Biochemist: Which surface of the target, an HPr family phosphocarrier protein from Bacillaceae, does this nanobody cover?

Target: MMEQEITVTIKDGLHARPAADLVKKLGTVSSAVQLYSGQKEYNPKSIISLMSGTIKEGETIRVVVTGSDEEETMAWLNDFFAGKTL

Starting nanobody: QVQLVQSGGGLVQAGGSLRLSCAASVRLNNNIIMGWYRQAPGKQRELVADILNEERIIYADSGKGRFTISRDNAKNTVYLQMNRLKPEDTAVYYCHALSPLNVGDEAWGQGTQVTVSS

Predicted complex (target, then binder):
Amino acid sequence: MMEQEITVTIKDGLHARPAADLVKKLGTVSSAVQLYSGQKEYNPKSIISLMSGTIKEGETIRVVVTGSDEEETMAWLNDFFAGKTL
Amino acid sequence: QVQLVQSGGGLVQAGGSLRLSCAASVRLNNNIIMGWYRQAPGKQRELVADILNEERIIYADSGKGRFTISRDNAKNTVYLQMNRLKPEDTAVYYCHALSPLNVGDEAWGQGTQVTVSS
């Protein structure tokens, strides 16, 4: 299990297009992933879960990754939230 | 695949208003995320607004306070009301739909030109 705080630097935050990219990527990994914005939790493998709230540009989120590919998955998530994979 | 047909747009003087419309080929419901994006010459396509429902709307800063996104599920249509238009709003505007059933197959409208003259 890996846990990190990540600051979101995606322009305009996690709107529909980057949310779709996130769901598509995480559909290819074996690890379980959970995102936390304060007390609200998100399943980033579900577009409906991601769009149930707003993850804003400049916000710091807590990211938990558990699985056989957790190191690779966490590394990708850091790049994604930095806006580098878009 | 969802097909999106846009209407509205055109030439307007600065300070004016336009309403863009986008009709979908499938029944809209509160699980389909609808949105508007725009692309100016030499720039990347950027968010204008997206909407899941009346409680979940994101506006880009560039149009915030001037633009209003809405949807009418009975008419299978999403709207963008653009007020107090500026020359900087000149772009091709694209309707966008994202279904949770096929996240990899986003739908785009054909695009409509909005030109704001000073």

Structural biologist: It covers two helical stretches, Ala16 to Lys24 and Ile47 to Ser52, and their neighboring loops. All structures and binding changes here are computed, not measured.

Biochemist: What does L98G/V103F do to the binder?

Structural biologist: Leu98 touches target Ala16, Ala20 and Ile47; Val103 touches target Ala20, Val23, Lys24 and Ile47. The variant is computed to be strongly unfavorable. No reliable pose emerges, perhaps because glycine leaves a cavity or phenylalanine crowds the helix.

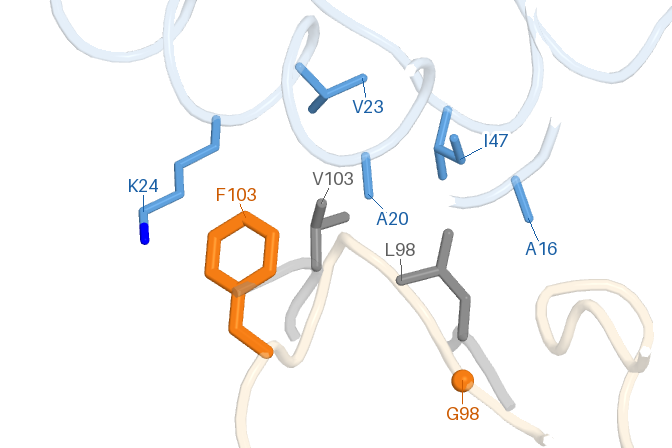
L98G/V103F near target Ala16, Ala20, Val23 and Ile47, with old side chains gray, new ones orange and target residues blue. Here and below, any dashes link polar atoms that lie close in one sampled model; the text goes by what most predictions agree on, which may be fewer bonds.

Biochemist: And L52M/L98E?

Structural biologist: Leu52 rests on target Met51, and Leu98 on that nonpolar patch. This comes out behind the starting design. Met52 keeps its contact, but Glu98 retains only target Ala20, suggesting that charge suits the patch poorly.

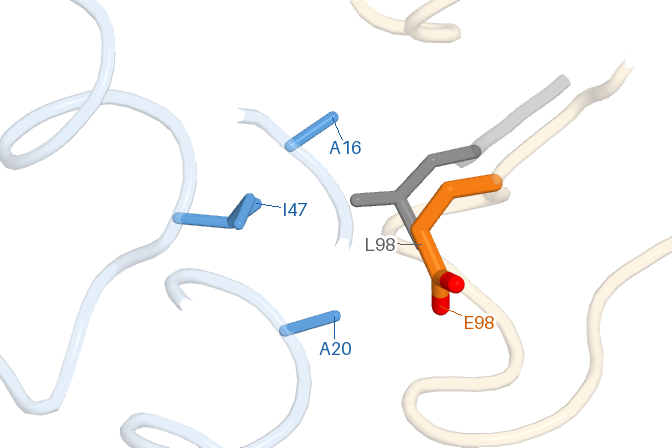
L98E near target Ala16, Ala20 and Ile47.

Biochemist: What about L52G/P100V?

Structural biologist: Leu52 meets target Met51, and Pro100 target Ile48. The pair is predicted to boost binding and becomes the best design so far. Gly52 has no stable contact, Val100 grazes target Ile47, and binder Arg56 gains a hydrogen bond to target Leu14's backbone, possibly through added loop flexibility.

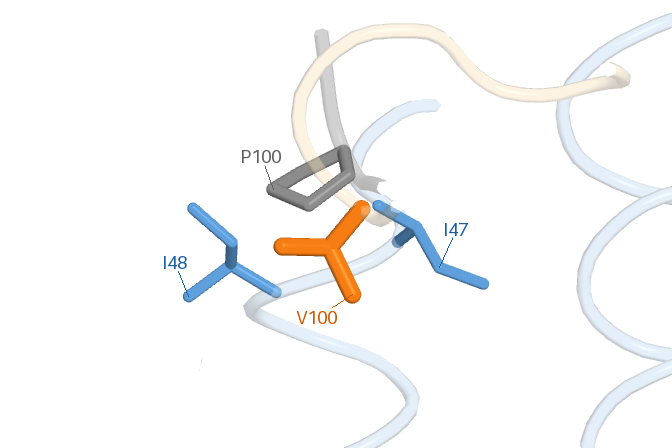
P100V beside target Ile47 and Ile48.

Biochemist: From there, I33V/I58H?

Structural biologist: Ile33 contacts target Ala16 and Met51; Ile58 contacts target His15 and Thr54. The prediction puts this far behind. Both replacements keep their partners, but the new bond to target Leu14 disappears, which may contribute.

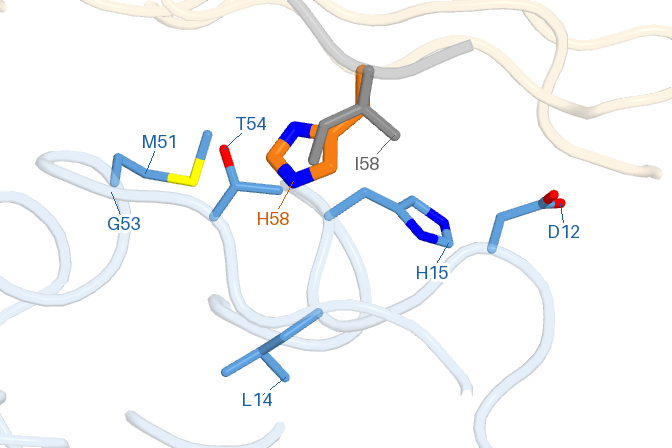
I58H near target Leu14, His15 and Thr54.

Biochemist: How does R56L/E106Q fare?

Structural biologist: Arg56 bonds to the target backbone at Leu14 and Gly53, while Glu106 forms a salt bridge with target Arg17. Binding is predicted to diminish sharply. Leu56 lies against target Met51 and Ser52, and Gln106 makes only glancing contacts, probably poor compensation for those polar links.

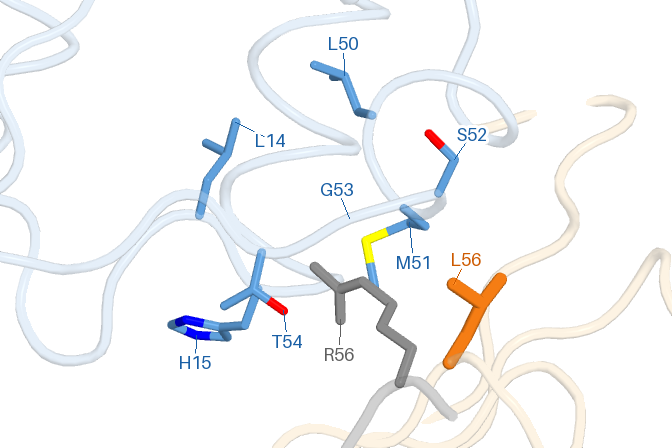
R56L near target Leu14, Met51, Ser52 and Gly53.

Biochemist: And N31D/I58K?

Structural biologist: Asn31 has no stable contact here; Ile58 touches target His15 and Thr54. This is computed to be very unfavorable. Asp31 stays unengaged, Lys58 loses target Thr54, and the bond to target Leu14 goes, so lysine may fit poorly.

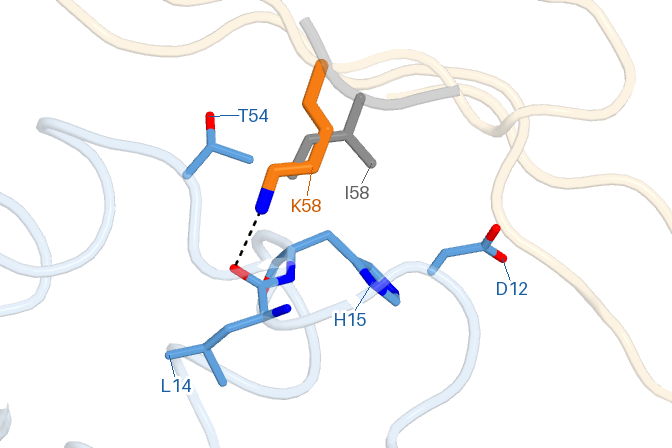
I58K beside target His15 and Thr54.

Biochemist: What happens with D50V/V103F?

Structural biologist: Asp50 hydrogen-bonds to target Ala16's backbone, and Val103 sits farther along that helix. The variant comes out far behind, without a dependable pose. Valine's side chain cannot make that bond, though phenylalanine's bulk could also be responsible.

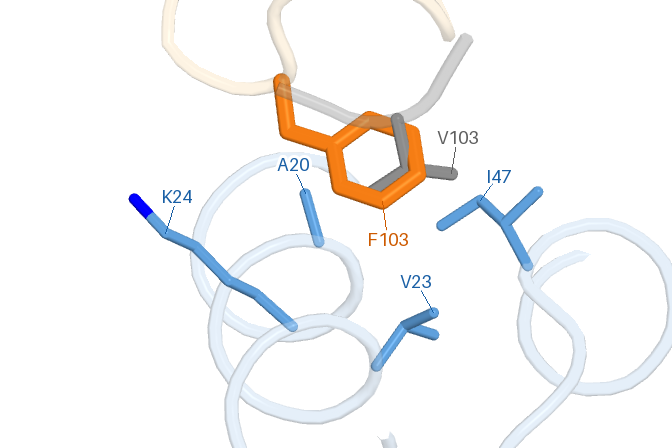
V103F near target Ala20, Val23, Lys24 and Ile47.

Biochemist: And with D50E/H96K?

Structural biologist: Asp50 holds target Ala16, while His96 leans on target Arg17. Predicted binding diminishes greatly. Glu50 keeps the hydrogen bond, but Lys96 only brushes target Arg17, and binder Tyr37 and Leu98 lose contacts. The longer acid may displace the helix, or lysine may repel the arginine.

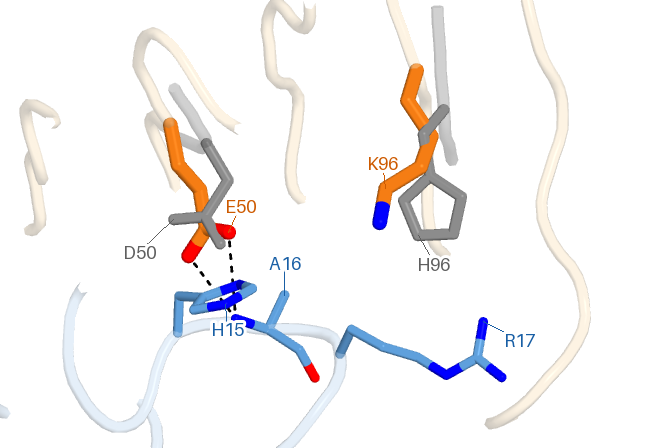
D50E/H96K beside target His15, Ala16 and Arg17.

Biochemist: What of D50H/G104L?

Structural biologist: Asp50 has that same bond, and Gly104 skims target Lys24. The pair is computed to be highly unfavorable. Leu104 now contacts target Lys24, and His50 meets target His15 and Ala16 without the bond, which added packing apparently cannot replace.

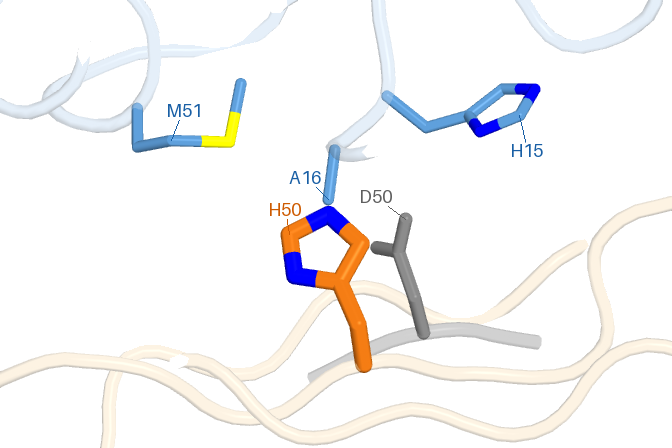
D50H near target His15, Ala16 and Met51.

Biochemist: And D50L/R56S?

Structural biologist: Together, Asp50 and Arg56 grip the target backbone at Ala16, Leu14 and Gly53. This falls far behind in the prediction. The pose becomes uncertain, plausibly because both anchors are gone.

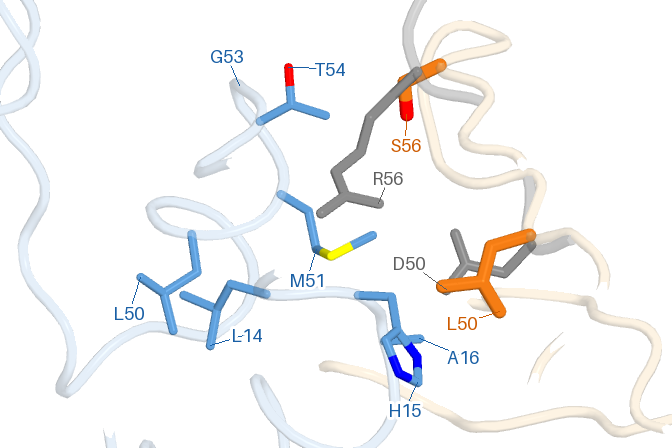
D50L/R56S laid onto the earlier design's pose, near target Leu14, Ala16 and Gly53.

Biochemist: How about S99Y/V100E?

Structural biologist: Ser99 has no lasting contact, and Val100 grazes target Ile47. The variant is computed to be favorable and becomes the best design so far. Tyr99 only brushes target Ile47, whereas Glu100 lies against it and bonds to its backbone. An acid may suit the exposed amides at this helix's start, though neither mutation is tested alone.

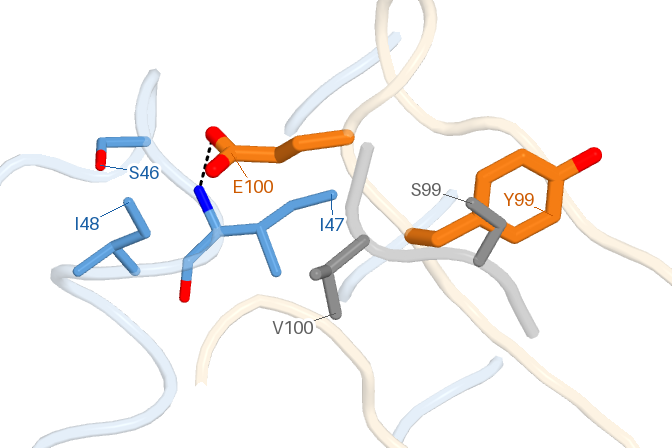
S99Y/V100E beside target Ser46, Ile47 and Ile48.

Biochemist: From there, Y99F/E106Q?

Structural biologist: Tyr99 brushes target Ile47; Glu106 now pairs with target Arg17 and Lys24. The mutations are predicted to diminish binding markedly. Phe99 keeps the light contact, and Gln106 touches target Ala20 without either salt bridge, making lost charge the likelier cause.

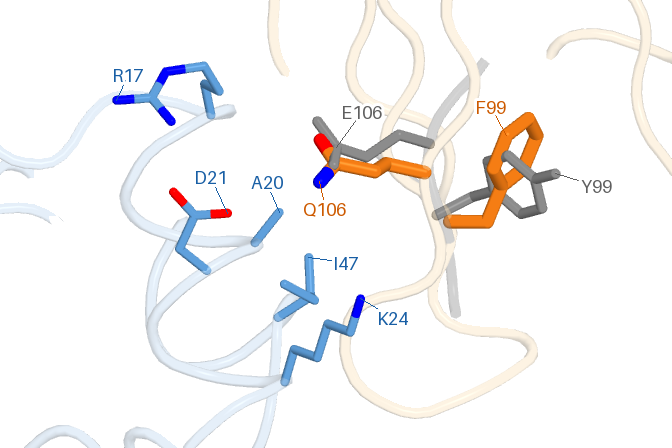
Y99F/E106Q near target Arg17, Lys24 and Ile47.

Biochemist: And I58K/E100V?

Structural biologist: Ile58 meets target His15 and Thr54, and Glu100 bonds to target Ile47. This comes out far behind, with no trustworthy pose. Losing the acid's bond may compound a poor lysine fit.

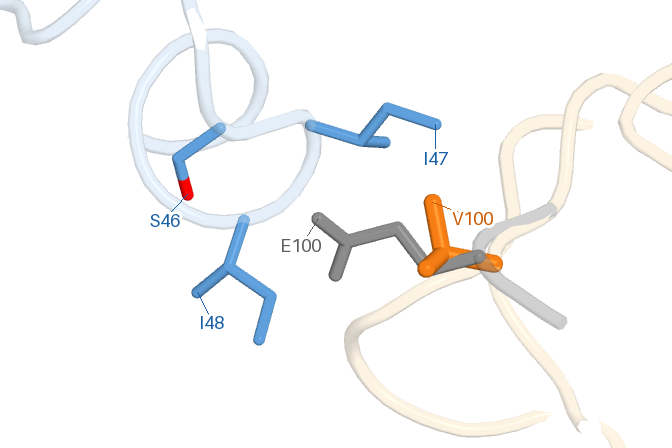
E100V laid onto the earlier design's pose, near target Ser46, Ile47 and Ile48.

Biochemist: What does E100N/G104N do?

Structural biologist: Glu100 holds target Ile47, while Gly104 skims target Ala20, Val23, Lys24 and Ile47. The computed effect is strongly unfavorable. Asn100 finds no stable partner, perhaps being too short, and Asn104 only grazes target Lys24.

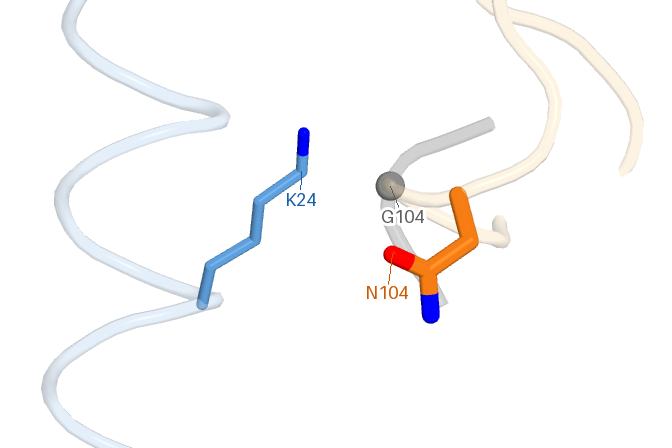
G104N beside target Lys24, with the old binder laid onto the new pose.

Biochemist: And I58L/Y59W?

Structural biologist: Ile58 touches target His15 and Thr54; Tyr59 has no consistent contact. The variant comes out behind in the prediction. The contacts are unchanged and don't explain why.

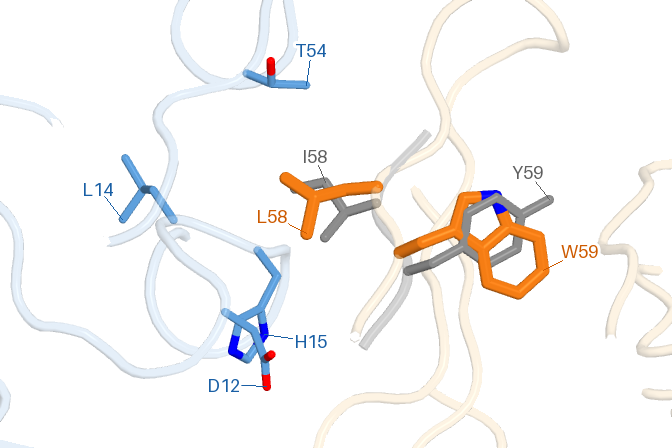
I58L/Y59W near target His15 and Thr54.

Biochemist: What about G52L/I58R?

Structural biologist: Gly52 lacks a stable partner, and Ile58 again meets target His15 and Thr54. This is predicted to boost binding and becomes the best design so far. Restored Leu52 grazes target Ile48, Met51 and Ser52. Arg58 keeps isoleucine's contacts and bonds to the target backbone at Asp12, Leu14 and Ile55. Its branched tip can probably bridge carbonyls that lysine cannot, although Leu52 may also contribute.

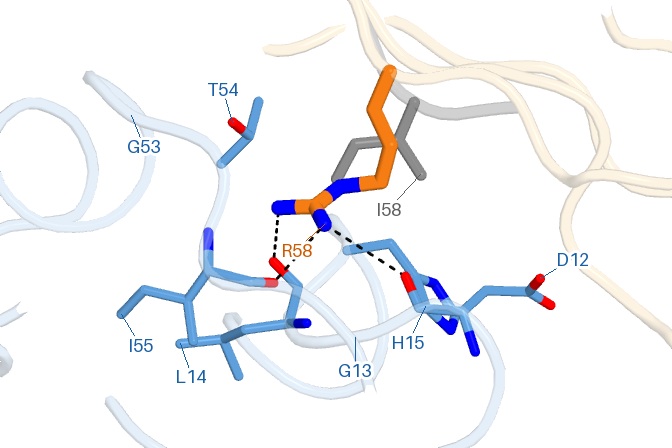
I58R near target Asp12, Leu14, His15, Thr54 and Ile55.

Biochemist: From there, E100V/V103G?

Structural biologist: Glu100 bonds to target Ile47, and Val103 rests on target Val23. Predicted binding diminishes steeply. Val100 touches target Ile47 without the bond, Gly103 skims target Arg17 and Lys24, and the pose shifts, separating binder Tyr37 from target His15 and Arg17. The old pair likely helps orient the nanobody.

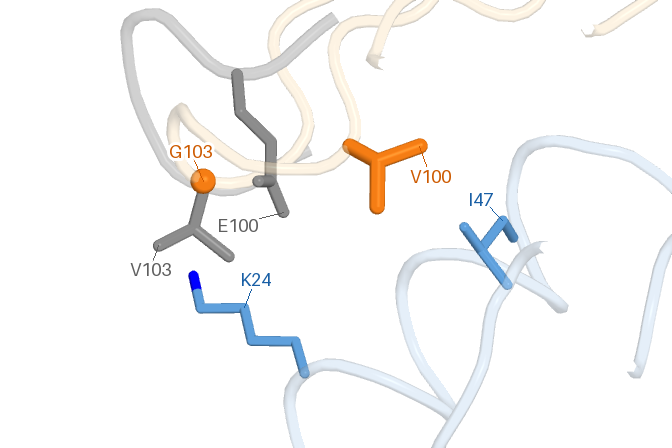
E100V/V103G near target Lys24 and Ile47, with the old binder laid onto the new pose.

Biochemist: Which design is best overall?

Structural biologist: The one from G52L/I58R, which comes out far ahead of the start in the prediction. Its net mutations are I58R/S99Y/P100E.

Final nanobody: QVQLVQSGGGLVQAGGSLRLSCAASVRLNNNIIMGWYRQAPGKQRELVADILNEERIRYADSGKGRFTISRDNAKNTVYLQMNRLKPEDTAVYYCHALYELNVGDEAWGQGTQVTVSS

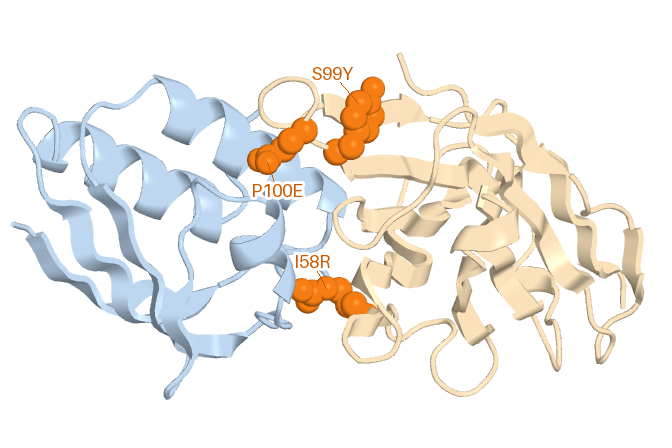
The final complex, with the target pale blue, the binder pale orange and the I58R/S99Y/P100E side chains as orange spheres.

Biochemist: So what does this target want from a binder?

Structural biologist: The predictions favor side chains that hydrogen-bond to its backbone: binder Asp50 and Glu100 at the helix starts, target Ala16 and Ile47, and binder Arg56 and Arg58 around the adjoining loops. They also favor an acid at binder position 106, facing target Arg17 and Lys24, and nonpolar Leu98 and Val103 against the target's helices. Binder Tyr37, His96 and Trp108 supply rings around target Arg17.

Because the mutations come in pairs, individual blame is uncertain. Still, the predictions argue against replacing the binder's Asp50, even with glutamate, removing Arg56, neutralizing Glu100 or Glu106, or using lysine or histidine at 58, glycine or glutamate at 98, or phenylalanine or glycine at 103.